# Fitting a minibinder to a cysteine-rich domain protein from Desulfovibrionales

The site on this cysteine-rich domain-containing protein from Desulfovibrionales posed a problem of mixed chemistry. Nonpolar side chains from helices and loops lay beside a serine, a histidine and a charged arginine, so a 65-residue binder had to cover greasy surface while accommodating polar groups. Every structure and binding effect described here was a computational prediction, not a measurement.

Target sequence: MVAPMKMWADLFRQGRLKLKKHFHKEPATFQDSCNFIRNAGHFEDSRLLLRHVAADFREMHPHGNHTYCCGSGGGHGLMSEYKQKRLATAKAKAECIRATGAEVAVVACHNCEDGIRDGLKAFDVPAQVHLFSGYLAEAVDLD

Starting binder sequence: SMNMIIRKARRLAKRVSKKIIKKYGKEAFEYLTDEDIYEMSFIMVAVDPNDLDKAEKLVMEYIDN

Modelled complex:
């Protein structure tokens, strides 16, 4: 299950979800979800929220509908016969994140969170991984 | 306050989790973690902290669709 991006973006546009502008100061990038990458509304909704709460948001390359998968065992679990392929995909993603210089990699779901975190550790990329719903929740403006 | 929102979000997350188990069984948690439910609940409580019933309906609508 990925973050309910459309609902939060709609609430934000309506002024019902109040978010502190540029609350997160560290350079941040975002992993687009493989399962939802073909949804144009998902891309626009995520970027609306990310550019608002992140002071220094950096697109990784590739991103959007061309992004590499996170290399995780997603909803399929681990398939040992494909371990080398998953490792190569994780390396490619880790290097995409390294190239941004981001200190935080924001991810849309917990499956991607684990996979990207493992890949960043395995390939010595110093960025921290942060689930998008938590990233957004920290910026909620209660005043 | 933030402490009050956190307490309400934990309460809502427990209510939502019980409804998911009752409606969909424990298998639903293969793809929906406690952290996912809590973070959705937190954001929805922050939108309207005085109406947990409405927040619950919105979270369940997302899960149902």
């Amino acid at each position: 299950m990925v973050a309910p991006m459309k609902m939060w973006a709609d609430l934000f546009r309506q002024g019902r979800l109040k978010l502190k502008k540029h609350f997160h100061k560290e350079p941040a990038t975002f992993q687009d979800s493989c399962n939802f990458i073909r949804n144009a509304g998902h891309f626009e909704d995520s970027r609306l929220l990310l550019r608002h709460v992140a002071a220094d948001f950096r697109e990784m390359h590739p991103h959007g509908n061309h992004t590499y998968c996170c290399g995780s065992g997603g909803g399929h679990g681990l398939m040992s016969e494909y371990k080398q392929k998953r490792l190569a995909t994780a390396k490619a993603k880790a290097e995409c994140i390294r190239a941004t210089g981001a200190e935080v990699a924001v991810v849309a779901c917990h499956n991607c969170e684990d996979g990207i975190r493992d890949g960043l550790k395995a390939f010595d990329v110093p960025a921290q991984v942060h689930l998008f719903s938590g990233y957004l929740a920290e910026a909620v403006d209660l005043d | 306050s933030m402490n009050m929102i956190i307490r309400k979000a934990r309460r809502l997350a427990k209510r939502v989790s019980k409804k998911i188990i009752k409606k969909y069984g424990k298998e639903a948690f293969e793809y929906l973690t406690d952290e996912d439910i809590y973070e959705m609940s937190f954001i929805m409580v922050a939108v309207d902290p005085n109406d947990l019933d409405k927040a619950e309906k919105l979270v369940m609508e997302y899960i149902d669709n």

The binder's helix 3 initially ran across the site, with Ile43 against the target's Trp8, Leu17, Leu136 and Ala137. Binder helix 1 touched target Leu142, and helix 4 reached target Pro4 and Met7. Each variant was made from the best design so far, called the template, and compared with it.

## Helix 3 and the preceding loop

Scoring of leucine 32 to isoleucine with methionine 44 to glutamine placed predicted binding about level with the template. Ile32 kept the contact with target Met1, while Gln44 retained target Met7 but lost Leu11. Elsewhere, binder Asp48 gained a salt bridge to target Arg16, and binder Tyr62 traded packing against target Met7 for hydrogen bonds to the backbone of Val2 and Ala3. Gains and losses may have cancelled, and neither edit was kept.

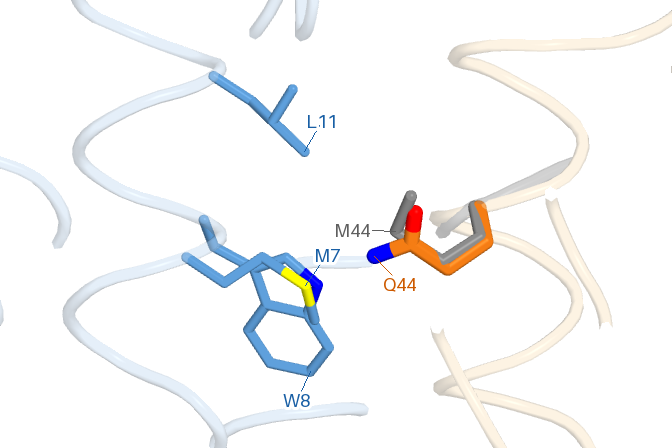
Methionine 44 to glutamine near target Met7, Trp8 and Leu11, with the old side chain gray, the new one orange and target residues blue. Throughout, dashed lines are the polar contacts of just the one model drawn; the text counts only contacts that most of the models share.

For modelled binding, glutamate 35 to aspartate with glutamate 39 to glutamine was essentially inconsequential. The shorter Asp35 gave up a marginal contact with target Leu131. Gln39 lost the hydrogen bond to target Ser133 but lay against Ser133, Gly134 and Ala137, which suggested that this bond was dispensable. The template stayed.

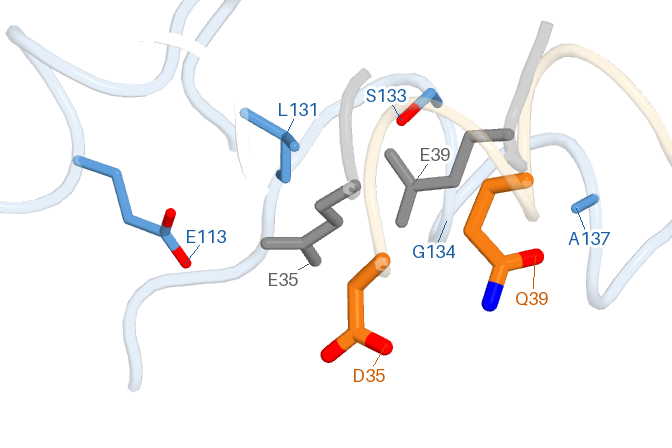
Glutamate 35 to aspartate and glutamate 39 to glutamine, with target Glu113, Leu131, Ser133, Gly134 and Ala137.

Predicted affinity after isoleucine 43 to tryptophan stood below that of the template. Ile43 had fitted among target Trp8, Leu17, Leu136 and Ala137, whereas the variant could not be placed reliably. The indole ring, although largely nonpolar, was probably too bulky for that space.

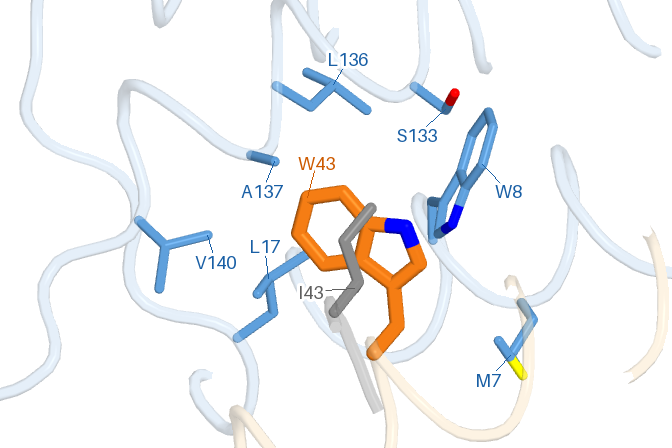
Isoleucine 43 to tryptophan, with target Trp8, Leu17, Leu136 and Ala137.

The variant pairing glutamate 39 to arginine with phenylalanine 42 to asparagine showed a computed loss in affinity. Glu39 had bonded to target Ser133, and Phe42 had covered target Ala137 and Val140; afterwards no dependable arrangement emerged. Either the long cation or the loss of nonpolar cover could have been responsible.

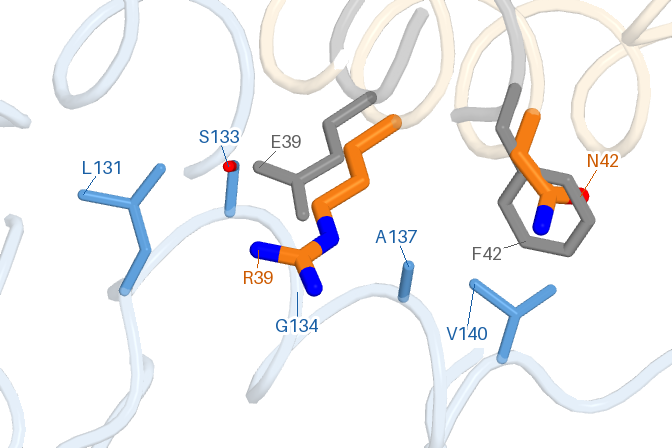
Glutamate 39 to arginine and phenylalanine 42 to asparagine, with target Ser133, Gly134, Ala137 and Val140.

Glutamate 39 to alanine was expected to improve binding, and this variant became the template. Ala39 still touched target Ser133, whose hydrogen bond passed to binder Asp36, and binder Tyr62 gained packing and a hydrogen bond at target Ala3. A methyl group plausibly let the helix settle without the cost of partly burying a carboxylate.

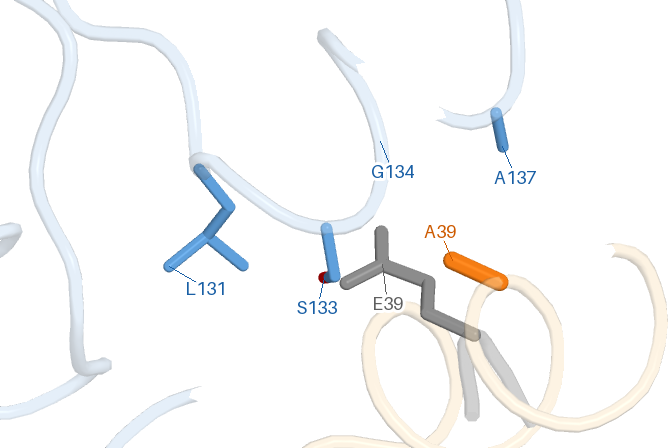
Glutamate 39 to alanine, with target Leu131, Ser133, Gly134 and Ala137.

## Helix 4 and the nonpolar face of helix 3

With tyrosine 62 to phenylalanine and isoleucine 63 to tyrosine, the binder was predicted to bind much as before. Phe62, lacking a hydroxyl, lost the hydrogen bond to the backbone of target Ala3, and also the Val2 contact, but stayed against Ala3 and Pro4. Tyr63 took over the contact with target Met1. Nonpolar cover seemed sufficient here, and the template was unchanged.

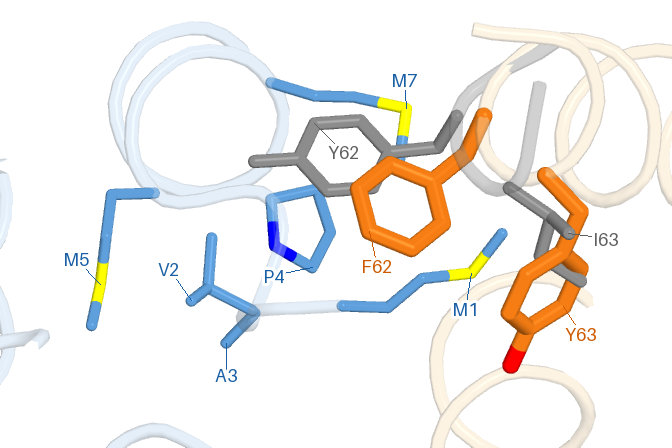
Tyrosine 62 to phenylalanine and isoleucine 63 to tyrosine, with target Met1, Val2, Ala3 and Pro4.

Scoring put isoleucine 43 to lysine far below the template in predicted binding. The contacts with target Trp8, Leu17, Leu136 and Ala137 gave way to an uncertain placement. An ammonium group there would presumably have had to shed water with no acidic partner to compensate.

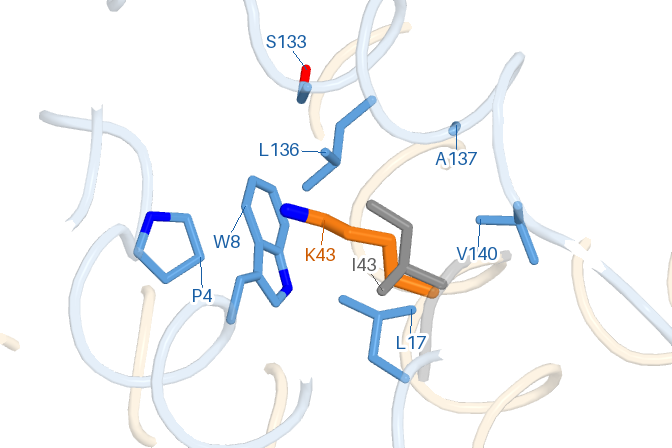
Isoleucine 43 to lysine, laid onto the earlier design's pose, with target Trp8, Leu17, Leu136 and Ala137.

Phenylalanine 42 to leucine made little difference to computed binding and was not kept. The ring had rested on target Val140, while leucine only grazed Ala137. An aromatic side chain was apparently not required at this stage, at least when its replacement remained nonpolar.

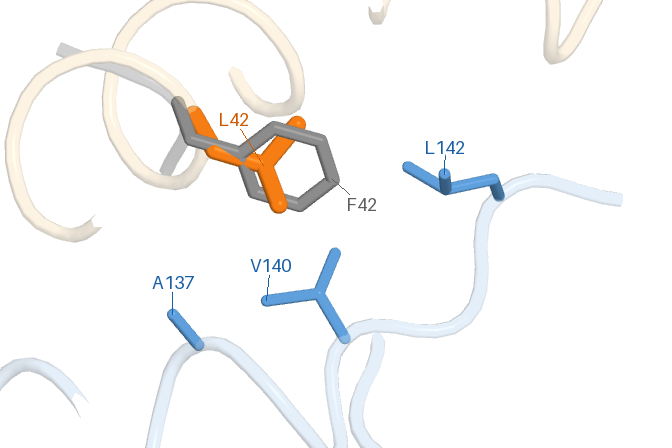
Phenylalanine 42 to leucine, with target Ala137, Val140 and Leu142.

After isoleucine 43 to aspartate, modelled affinity fell far below the template's. No trustworthy complex replaced the fit against target Trp8 and its aliphatic neighbors. Taken with lysine, this suggested that the patch rejected charge of either sign, whether the side chain was long or short.

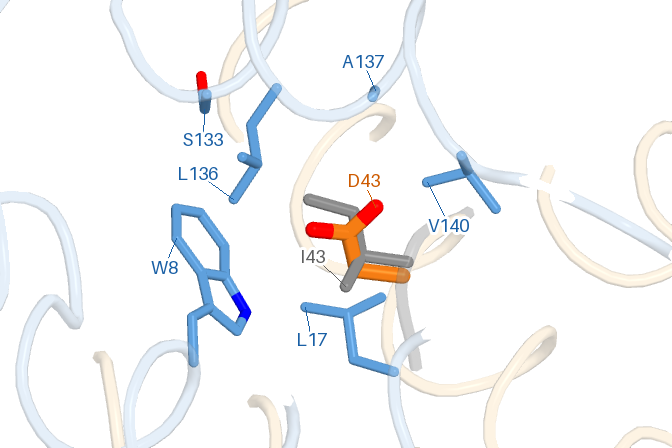
Isoleucine 43 to aspartate, laid onto the earlier design's pose, with target Trp8, Leu17, Leu136 and Ala137.

## Contacts around Ser133, Met1 and Arg16 of the target

Glutamate 35 to phenylalanine, scored against the target, gave a predicted loss in affinity. Glu35 had sat near the like-charged target Glu113, and Phe35 instead touched target Gly134. Removing a repulsion and adding a contact might have been thought helpful, so the contacts did not explain this result.

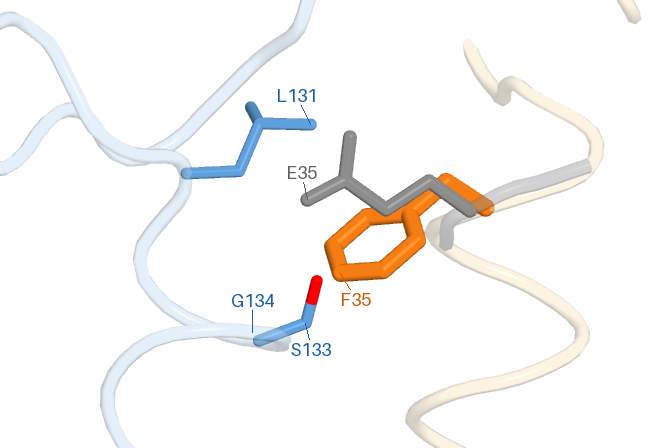
Glutamate 35 to phenylalanine, with target Leu131, Ser133 and Gly134.

Isoleucine 63 to glutamine was expected to weaken binding. Ile63 had leaned on target Met1, but Gln63 found no lasting partner, and binder Tyr62 lost its hydrogen bond to target Ala3. Since tyrosine had been tolerated at 63 in a variant also lacking that bond, the likelier cause was the loss of nonpolar contact with the methionine.

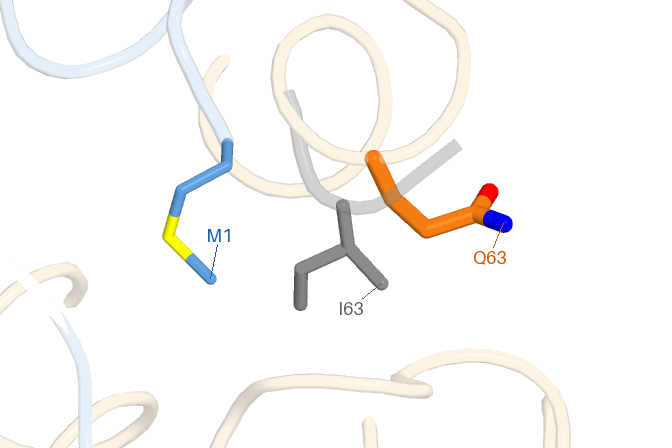
Isoleucine 63 to glutamine, with target Met1.

Carrying phenylalanine 42 to histidine and valine 47 to leucine, the binder was predicted to bind far less readily. Phe42 had met target Val140, and Val47 had nestled against target Leu11, Arg16 and Leu17; the variant's position could not be established. A more polar ring at 42, crowding at 47, or both might have been the cause.

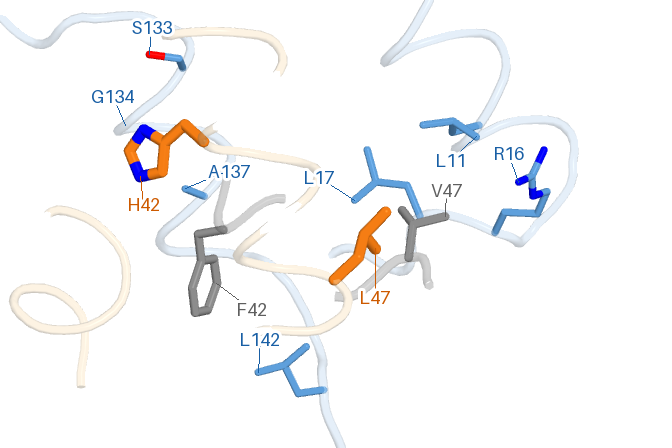
Phenylalanine 42 to histidine and valine 47 to leucine, with target Leu11, Arg16, Leu17, Ala137 and Leu142.

Alanine 39 to leucine with leucine 58 to lysine scored below the template for predicted binding. Leu39 reached beyond target Ser133 to Trp8, Leu136 and Ala137, but the binder shifted. Its Leu32 and Asp36 gained target Pro4, while its Ile5, Phe42 and Ile43 lost target Leu142, Val140 and Leu136, respectively. Lys58 exchanged a faint contact with target Met7 for proximity to the positive Arg16. Wedging by leucine and repulsion from lysine were both plausible and could not be separated.

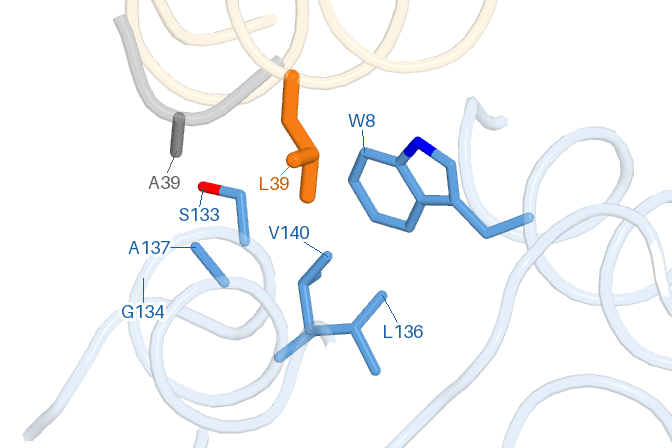
Alanine 39 to leucine, with target Trp8, Ser133, Leu136 and Ala137.

Tyrosine 31 to glutamate had little effect on modelled binding and was not adopted. Tyr31 had only brushed target Met1, His110 and Asn111, and Glu31 formed a hydrogen bond to the Met1 backbone. At this peripheral position, the new bond may have been worth little more than bonds to water.

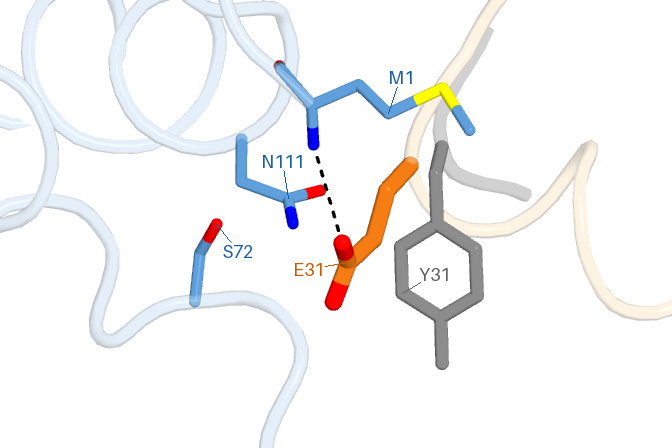
Tyrosine 31 to glutamate, with target Met1, Ser72 and Asn111.

Computed affinity after aspartate 36 to asparagine lay below that of the template. Asp36 had accepted a hydrogen bond from target Ser133, whereas Asn36 made only glancing contact with Ser133 and Leu131. Binder Tyr62 and Ile63 also lost their holds on target Ala3 and Met1. The neutral amide, a weaker acceptor, probably anchored this arrangement less well.

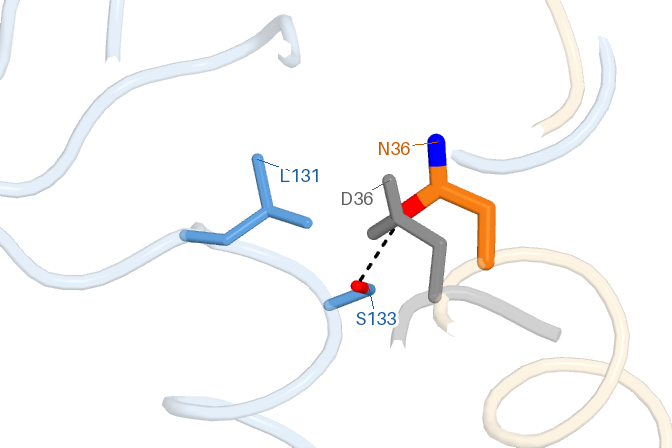
Aspartate 36 to asparagine, with target Leu131 and Ser133.

## Helix 3 and the target's first helix

The isoleucine 43 to proline variant showed a large predicted gain in affinity and became the template. Pro43 kept target Trp8, added Leu11 and left Leu17, Leu136 and Ala137 as the binder moved. Binder Met2, Tyr31 and Glu35 gained target Val140, Met1 and His110, respectively. Binder Thr33 left target His110, and binder Asp36 and Ala39 left target Ser133.

Proline often disrupts helices, but its compact, uncharged ring sits well against tryptophan and avoided the bulk or charge of the earlier replacements. It may also have reshaped helix 3, so the benefit probably involved the whole repositioned interface.

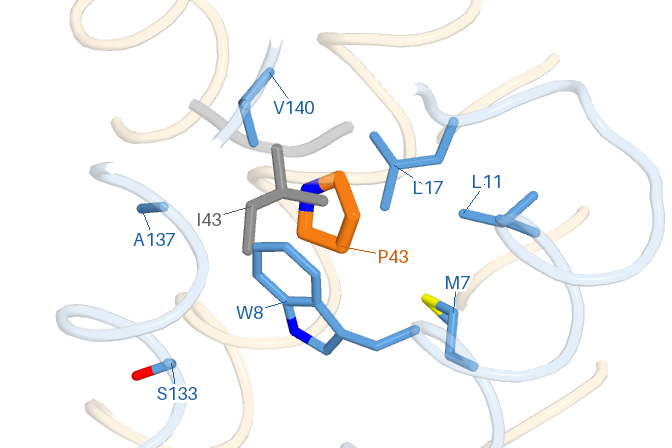
Isoleucine 43 to proline, with target Met7, Trp8, Leu11, Leu17 and Ala137.

Methionine 44 to alanine with aspartate 48 to tyrosine was expected to strengthen binding, and both edits entered the template. Ala44 kept only a trace of the contact with target Met7. Asp48 had lacked a steady partner, whereas Tyr48 hydrogen-bonded to target Arg16. Binder Leu58 gained target Met7 and Leu11, and binder Tyr62 gained target Asp10, although binder Met2, Pro43 and Val47 lost target Val140, Leu11 and Leu17, respectively. Trimming residue 44 may have let helix 4 approach, but neither edit was tested alone.

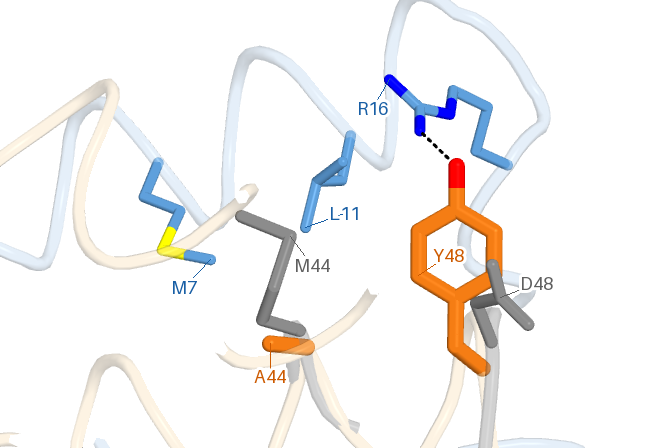
Methionine 44 to alanine and aspartate 48 to tyrosine, with target Met7, Leu11 and Arg16.

With aspartate 36 to isoleucine and valine 59 to tyrosine, the binder was predicted to bind less readily. Asp36 had come to rest against target Pro4, a contact that Ile36 did not maintain. Tyr59 merely skimmed target Met7, as valine had, and a new contact between binder Pro43 and that methionine did not compensate. The result echoed the earlier loss on replacing Asp36, though Tyr59 could have contributed.

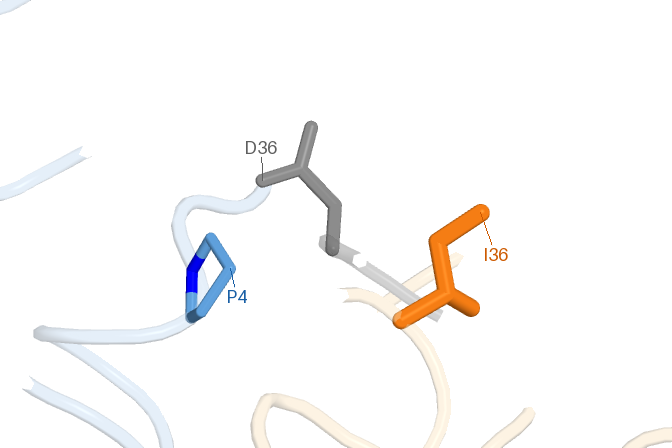
Aspartate 36 to isoleucine, with target Pro4.

## What the target wanted from a binder

The best design carried glutamate 39 to alanine, isoleucine 43 to proline, methionine 44 to alanine and aspartate 48 to tyrosine. Its interface was modelled with confidence, and its predicted binding was far better than that of the starting design.

Final binder sequence: SMNMIIRKARRLAKRVSKKIIKKYGKEAFEYLTDEDIYAMSFPAVAVYPNDLDKAEKLVMEYIDN

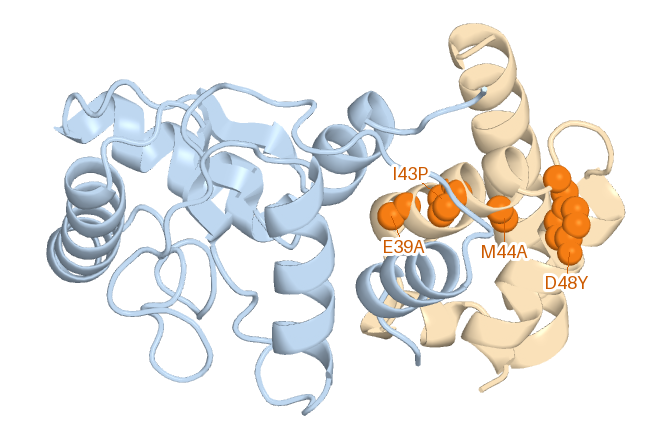
The final complex, with the target pale blue, the binder pale orange and side chains differing from the start as orange spheres.

The predictions favored compact, uncharged residues facing target Trp8. Binder Pro43 lay against it, Ala39 hydrogen-bonded to it through the backbone, and Phe42 bridged it to target Ala137 and Val140. Nonpolar binder residues covered the adjoining surface: Met40 on target Pro4 and Met7, Val47 on Leu11 and Arg16, and Leu58 on Met7 and Leu11. At the margins, binder Met2 and Ile5 met target Leu142, and binder Leu32 met target Met1.

Binder tyrosines suited the polar rim, with Tyr48 bonding to target Arg16 and Tyr62 to target Asp10. Alanine at 44 was favored in combination with Tyr48. The models also supported keeping binder Glu35 and Asp36, which ended against target His110 and Pro4.

The predictions argued most clearly against charge at binder position 43. They also disfavored tryptophan there, phenylalanine at 35, asparagine at 36 and glutamine at 63. Paired edits cast less certain doubt on arginine or leucine at 39, polar residues at 42, extra bulk at 47 and a positive charge near target Arg16.